User: My target is the ATP-binding subunit of a gammaproteobacterial hemin importer.

Its sequence is: MGRLPHCSGRAADARIVEAALATADALHLAARSYLTLSGGERQRVHLARVLAQLWPGAEGQVLLLDEPTSMLDPAHQHSILQAARRFAAQGAAVLVVLHDLNLAARYCDRLLLLAEGSAQASGTPQEVLRAEPLRAVFGLEVLVQRHPERGHPLIIAR

My starting minibinder, 87 residues long, is: QVKLIAAMSAPDEVFEELAQILLSALRKVKEKLEEEEDEDEDRIVELEVEDPDGDRFRVQALVAPNGGIIQIWGIDYEEFLRRRRRR

Here is the predicted structure of the unmutated complex.
């Protein structure tokens, strides 16, 4: 149960599955039963399954991940977003639904804030992640600084 | 309800429209799952979504047991861009 879809019988299919697992950082999970996997391991396996469906045609493909970091510890949150970025680097359009503003600032190039189904703010992290828009849209009081090493916005709860 | 959707890559000029199409697909998947009993296994579902201009897009979604994880794909990005240029 819970394993990557069987790509029957061909060496090219096996290479596709292997590449997908490697991209999702899930090669070491390939032989394990789904029921033995943690939530973070399951997330990487699920990403690998989707990547295998889209491989090798990443260019011209679109992927949406719905809250891929929920229920994950911090290290796994970074791992899954790094895997998504590796796929995006192959030419796919990759969009993610996120709740963590700092993860969005770190990993994403464009942000869209929606309230009641309508766009409230759109642009780069620098354009969107400012104290006033975040107060107006989220009711959230924050300090916004620049990350000292990476340069993206750093959101600090007040 | 407030949502943050973000792109790791997407052309600026189509990001918002693409995001809305994908969120509409996500909403349809979640509504379908609320009406159905839980499954023991992951499954891939196929559905159609319509943009505000009436164009239809076929998408696929991976749904984990108990409806937990939803990943949506299947829009041909080049075709999506071509349809926009016709307008």
């Amino acid at each position: 149960m819970g394993r990557l879809p069987h790509c029957s019988g061909r060496a090219a299919d096996a290479r596709i599955v292997e590449a997908a697992l490697a991209t999702a950082d899930a090669l070491h999970l390939a032989a394990r039963s789904y029921l033995t996997l943690s939530g973070g391991e399951r997330q990487r396996v699920h990403l690998a399954r989707v990547l295998a469906q889209l491989w090798p045609g990443a260019e011209g493909q679109v992927l949406l991940l719905d809250e891929p970091t929920s229920m994950l510890d911090p290290a796994h949150q970074h791992s899954i977003l790094q895997a998504a970025r590796r796929f995006a680097a192959q030419g796919a359009a990759v969009l993610v639904v996120l709740h963590d503003l700092n993860l969005a600032a770190r990993y994403c190039d464009r942000l869209l804030l929606l309230a009641e189904g309508s766009a409230q703010a759109s642009g780069t992290p620098q354009e969107v992640l400012r104290a006033e828009p975040l107060r107006a849209v989220f009711g959230l009081e924050v300090l916004v600084q620049r990350h000292p090493e990476r340069g993206h916005p750093l959101i600090i709860a007040r | 309800q407030v949502k943050l959707i973000a792109a790791m890559s997407a052309p600026d000029e189509v990001f918002e429209e693409l995001a809305q199409i994908l969120l509409s697909a996500l909403r349809k998947v979640k509504e379908k799952l609320e009406e159905e009993e839980d499954e023991d296994e992951d499954r891939i579902v196929e559905l159609e979504v319509e943009d505000p201009d009436g164009d239809r897009f076929r998408v696929q979604a991976l749904v984990a047991p108990n409806g937990g994880i939803i990943q949506i794909w299947g829009i041909d990005y080049e075709e999506f861009l071509r349809r926009r240029r016709r307008r």

Where does it sit?

Reply: Along the target's largely hydrophobic strands, around Val62 to Asp66, Val94 to Val97 and Asp109 to Leu114, and against neighbouring helices. All structures and outcomes here are computed, not measured.

User: Binder Leu18 touches target Val62, binder Leu62 meets target His46, Arg49 and Val50, and binder Ile72 pairs with target Leu64. Does p.Leu18Met + p.Leu62His + p.Ile72Phe weaken or strengthen the grip?

Reply: It weakens the predicted grip, so the start remains the current lead. Binder Met18 adds target Leu95 and binder Phe72 keeps its pairing, but binder His62 loses target His46. Histidine may pack less well there, though its effect isn't isolated.

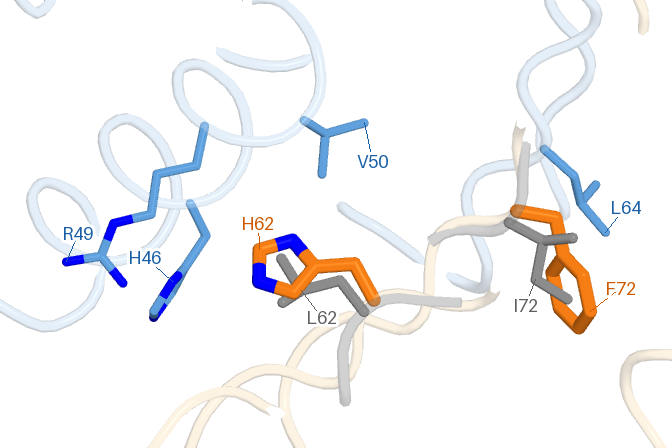
The substitutions p.Leu62His + p.Ile72Phe, with old side chains gray, new ones orange, and target His46, Arg49, Val50 and Leu64 blue. Throughout, dashed lines are the polar contacts of just the one model drawn; some don't hold up in repeat predictions, and the text doesn't count them.

User: Binder Lys3 and Ala6 form backbone hydrogen bonds with target Leu114 and Val96, while binder Leu18 touches target Val62. Could p.Lys3Glu + p.Ala6Thr + p.Leu18Gln boost binding?

Reply: No, predicted binding falls sharply. Those bonds persist and binder Thr6 adds target Leu111, but binder Gln18 trades target Val62 for Leu95. Polar groups may be costly in these greasy surroundings.

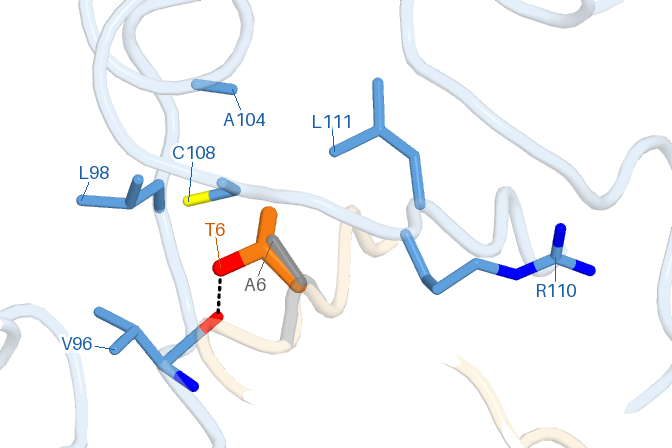
The p.Ala6Thr site beside target Val96, Cys108 and Leu111.

User: Binder Gly68, in a loop, has no lasting contact. Estimate whether p.Gly68Arg improves, impairs or maintains binding.

Reply: It is expected to maintain it, and isn't kept. The arginine only grazes target Asp66 and Glu67, apparently forming no useful salt bridge.

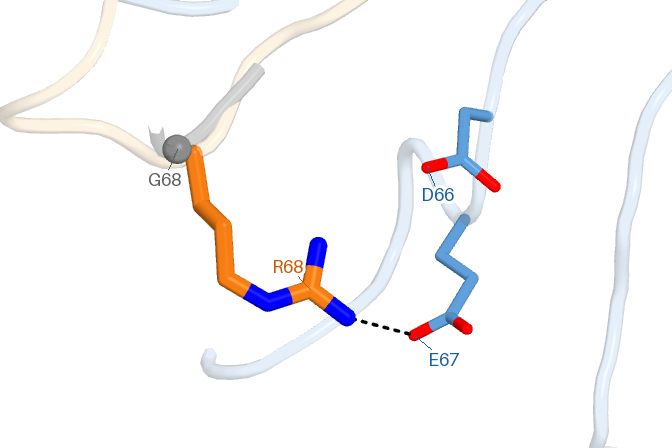
The p.Gly68Arg site near target Asp66 and Glu67.

User: Binder Leu18 and Tyr77 touch target Val62, the tyrosine also meeting target Gly60 and Ala93; binder Ile72 pairs with target Leu64. Should p.Leu18Phe + p.Ile72Leu + p.Tyr77Val keep, gain or lose binding?

Reply: A large loss is predicted. Binder Phe18 adds target Leu95, but binder Val77 retains only target Val62, to which binder Leu72 switches its backbone pairing. This suggests a strand slipping out of register.

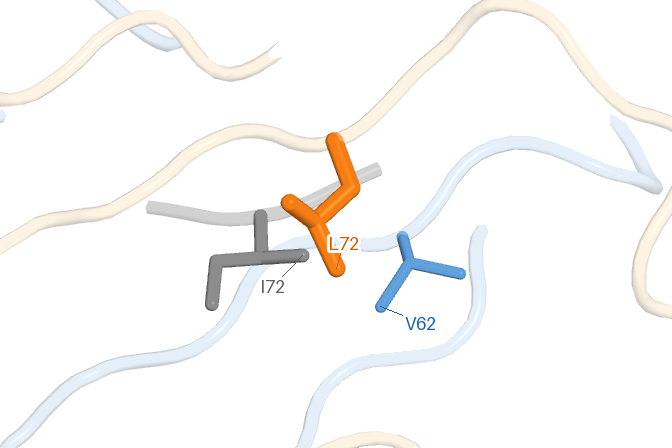
The p.Ile72Leu site by target Val62, with the old binder overlaid on the new pose.

User: Binder Phe15, on the first helix, rests against target Leu95, Arg110, Leu111 and Leu112. Does p.Phe15Ile make the binder less sticky?

Reply: No, it is modelled as about equally sticky, and isn't kept. Isoleucine reaches only target Arg110, but new contacts, including binder Gln20 bonding to target Gly117, may compensate.

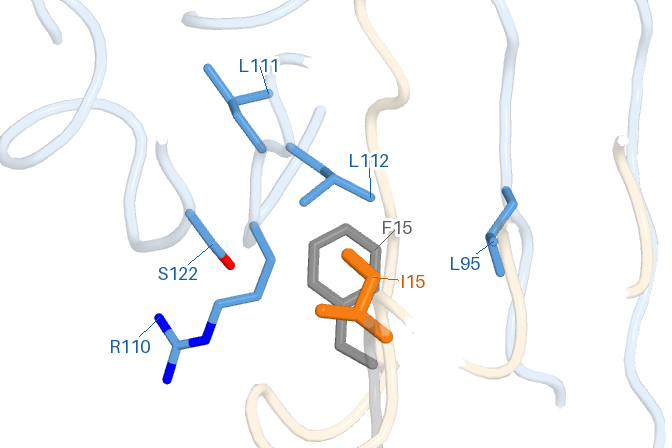
The p.Phe15Ile site with target Leu95, Arg110, Leu111 and Leu112.

User: Binder Leu4 lies against target Leu98, Leu111 and Leu113. Binder Ala64 grazes target His46, and binder Ile69 meets target Gln43 and His46. Is p.Leu4Arg + p.Ala64Leu + p.Ile69Leu worth it?

Reply: Probably not; binding is predicted to fall. Binder Arg4 moves to target Leu114, and binder Leu64 gains packing against target His46 while binder Leu69 loses it. The leucine cluster plausibly disfavors a charge.

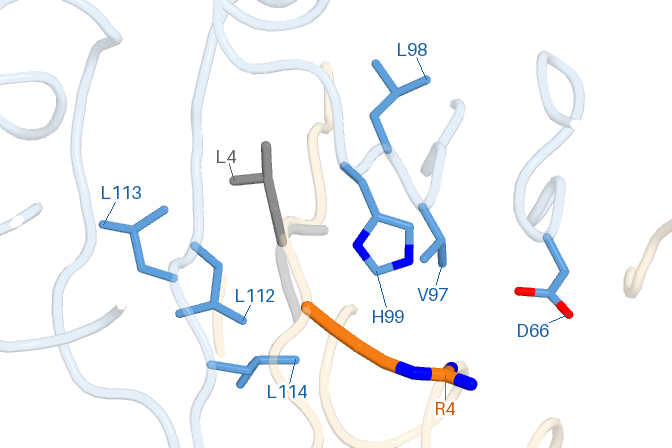
The p.Leu4Arg site among target Leu98, Leu113 and Leu114.

User: Binder Leu22, on the first helix, contacts target Val62, Leu64 and Leu95. Does p.Leu22Met weaken or strengthen the grip?

Reply: It strengthens the predicted grip, making this candidate the current lead. Methionine keeps those partners, and binder Ile75 gains a backbone bond to target Val62. A flexible hydrophobic chain may let the surfaces settle together.

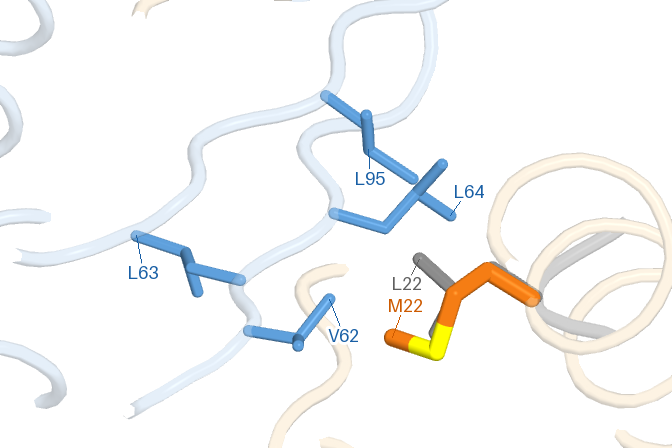
The p.Leu22Met site against target Val62, Leu64 and Leu95.

User: Binder Met22 now fills that patch, binder Ile5 pairs with target Leu112, and binder Ala19 skims target Leu95 and Leu112. Could p.Ile5Pro + p.Ala19Tyr + p.Met22Pro boost binding?

Reply: No, predicted binding drops steeply, with no reliable pose to read contacts from. Proline lacks a backbone hydrogen-bond donor, so it may disrupt both the first strand and the first helix.

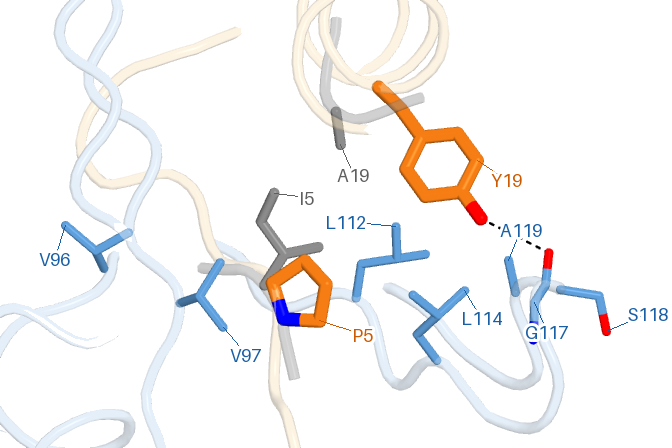
The p.Ile5Pro + p.Ala19Tyr sites with target Val96, Val97, Leu112 and Leu114.

User: Binder Ser9 hydrogen-bonds to target Asp109, binder Asp12 salt-bridges target Arg110, and binder Gln20 has no steady partner. Estimate the effect of p.Ser9Asn + p.Asp12Glu + p.Gln20Leu.

Reply: Binding is expected to improve, and all three join Met22 in the current lead. Binder Asn9 adds hydrogen bonds to the backbone of target Ala88, Gly91 and Ala92, and binder Leu20 reaches target Leu112. Together these may outweigh the salt bridge that binder Glu12 loses.

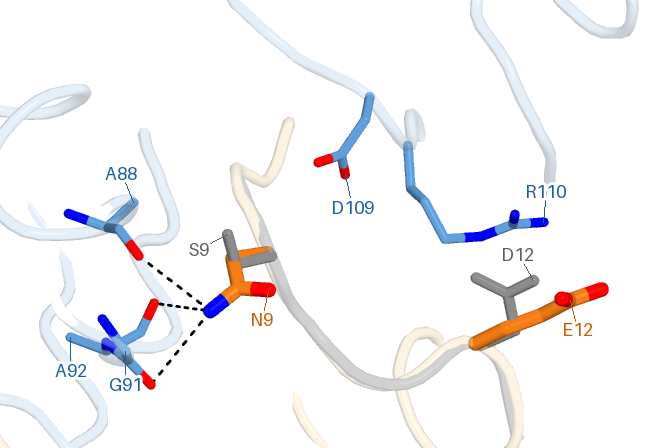
The p.Ser9Asn + p.Asp12Glu sites near target Ala88, Gly91, Ala92, Asp109 and Arg110.

User: Binder Ala7 pairs with target Asp109 and Arg110, binder Met22 occupies its hydrophobic patch, and binder Trp73 covers target Val50, Gln53 and Leu54. Should p.Ala7Gly + p.Met22Phe + p.Trp73Thr keep, gain or lose binding?

Reply: It is predicted to lose binding. Binder Gly7 and Phe22 keep the same partners, but binder Thr73 reaches only target Leu54. Reduced helix coverage and a floppier strand could both contribute.

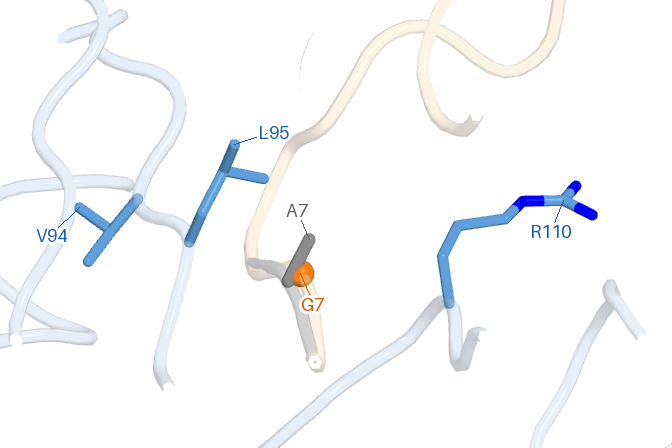
The p.Ala7Gly site beside target Val94, Leu95 and Arg110.

User: Binder Leu26 touches target Leu64 and Asp66, binder Gly68 sits free, and binder Ile72 pairs with target Leu64. Is p.Leu26Ile + p.Gly68Arg + p.Ile72Phe less sticky?

Reply: Yes, far less in the prediction. Binder Ile26 loses target Leu64, while binder Phe72 keeps its pairing and binder Arg68 merely brushes target Asp66 and Glu67. Reshaping both neighbours of target Leu64 may spoil the fit.

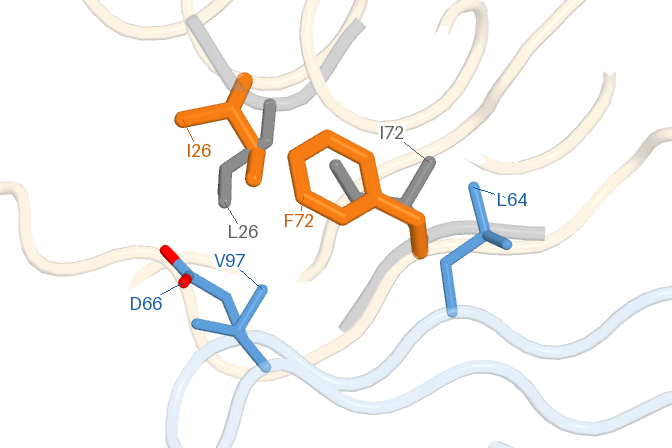
The p.Leu26Ile + p.Ile72Phe sites around target Leu64, Asp66 and Val97.

User: Binder Lys3 pairs with target Leu114 and touches target Val137 and Phe138; binder Ile70 and Ile72 pair with target Asp66 and Leu64. Is p.Lys3Tyr + p.Ile70Phe + p.Ile72Phe worthwhile?

Reply: Probably not; a steep fall is predicted. Binder Tyr3 holds only target Leu114. Both phenylalanines lose their backbone pairing and lean on the target helix carrying His46 and Val50, suggesting that their bulk displaces the strand.

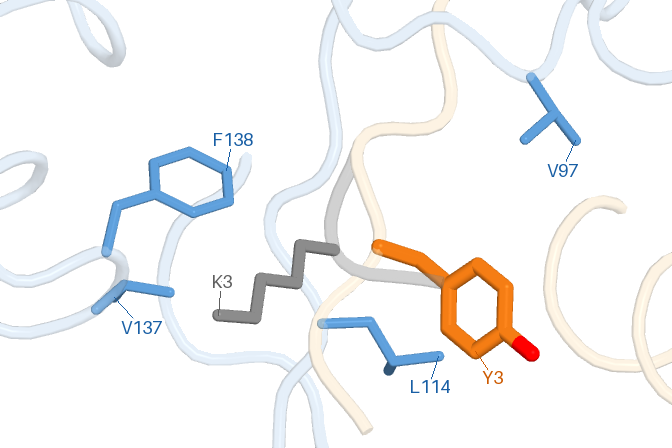
The p.Lys3Tyr site with target Leu114, Val137 and Phe138.

User: Binder Val2 touches target Val97, binder Phe15 covers target Arg110 to Leu112, and binder Met22 meets target Val62, Leu64 and Leu95. Does p.Val2Ile + p.Phe15Tyr + p.Met22Lys weaken or strengthen the grip?

Reply: It greatly weakens the modelled grip. Binder Ile2 shifts to target Val137 and Phe138, and binder Tyr15 keeps its partners. Binder Lys22 bonds to target Val62's backbone, but its charge is probably costly in that hydrophobic patch.

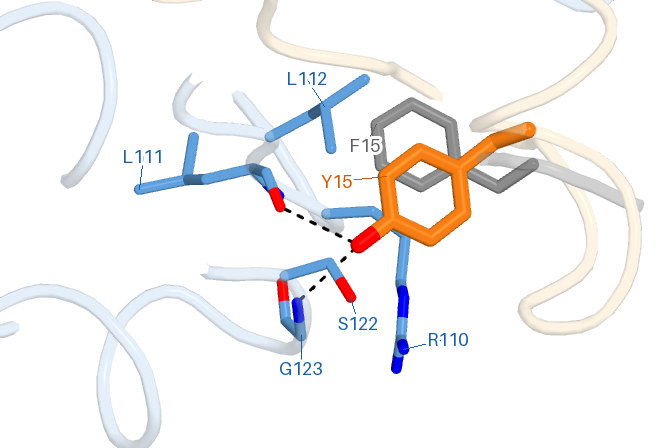
The p.Phe15Tyr site against target Arg110, Leu111 and Leu112.

User: Binder Ile75, in a loop, has no stable contact in the current lead. Could p.Ile75Leu boost binding?

Reply: No, predicted binding stays about level, so the current lead stands. Leucine just brushes target Val62, probably too lightly to matter.

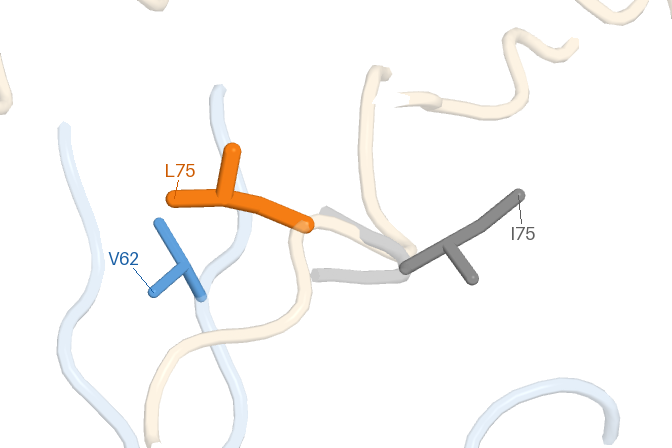
The p.Ile75Leu site near target Val62.

User: Binder Ile72 meets target Leu64 through both backbone and side chain. Estimate the effect of p.Ile72Phe alone.

Reply: It is expected to impair binding. Phenylalanine only skims target Leu63 and Leu64, and binder Ile70 loses its bond to target Asp66. The ring seems to fit poorly, even though pairing survives in some combinations.

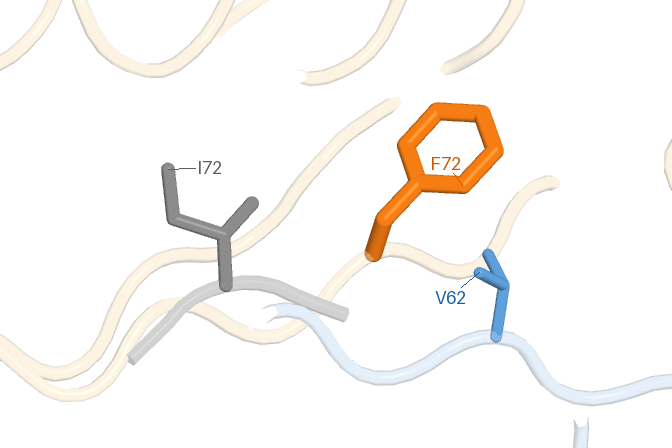
The p.Ile72Phe site by target Val62, with the old binder overlaid on the new pose.

User: Binder Ile70 pairs with target Asp66. Should p.Ile70Phe alone keep, gain or lose binding?

Reply: A loss is predicted. The pairing holds and the ring meets target His46, which binder Ile69 releases. It may be crowding out a better contact.

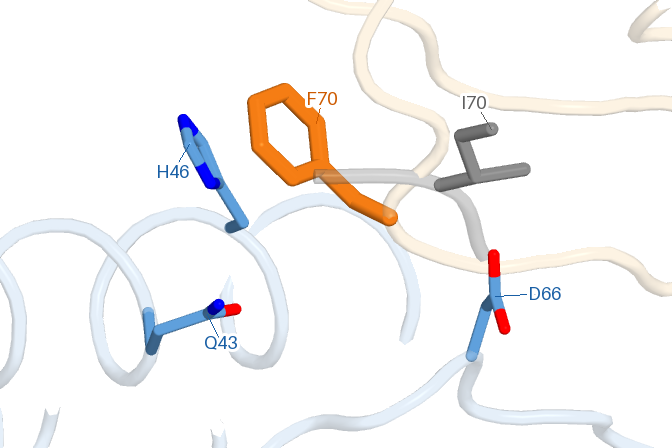
The p.Ile70Phe site beside target Gln43, His46 and Asp66.

User: Which candidate comes out best overall?

Reply: The predictions favor p.Ser9Asn + p.Asp12Glu + p.Gln20Leu + p.Leu22Met, which improves on the start and has a confidently modelled interface.

Its sequence is: QVKLIAAMNAPEEVFEELALIMLSALRKVKEKLEEEEDEDEDRIVELEVEDPDGDRFRVQALVAPNGGIIQIWGIDYEEFLRRRRRR

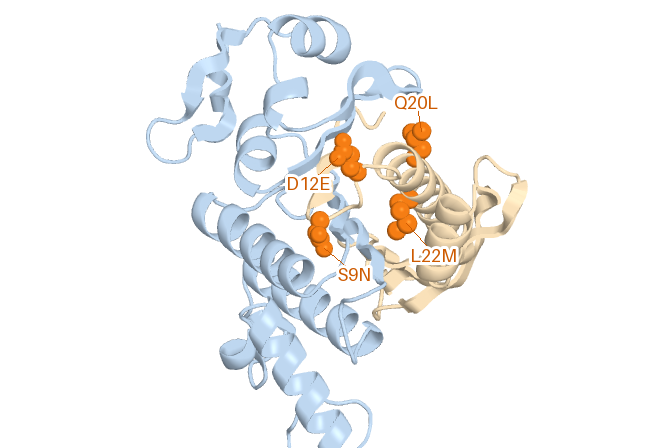
The final complex, with the target pale blue, the binder pale orange and the changed side chains as orange spheres.

User: What does this target want from a binder?

Reply: The predictions favor backbone pairing along binder positions 3 to 8 and 70 to 74, supported by hydrophobic side chains. On the binder, that means Leu4 and Ile5, isoleucine rather than phenylalanine at 70 and 72, and flexible methionine at 22. Binder Asn9, bonding to target backbone, and Leu20, against target Leu112, are favored as a set with binder Glu12.

Combined substitutions also suggest keeping binder Trp73 and Tyr77 large and aromatic, and leucines at binder 18, 26 and 62. Binder position 15 tolerates isoleucine, 68 arginine and 75 leucine, without predicted gain. The likely things to avoid are charges at binder 4 or 22, polar groups in hydrophobic patches, and prolines in the contacting strand or helix.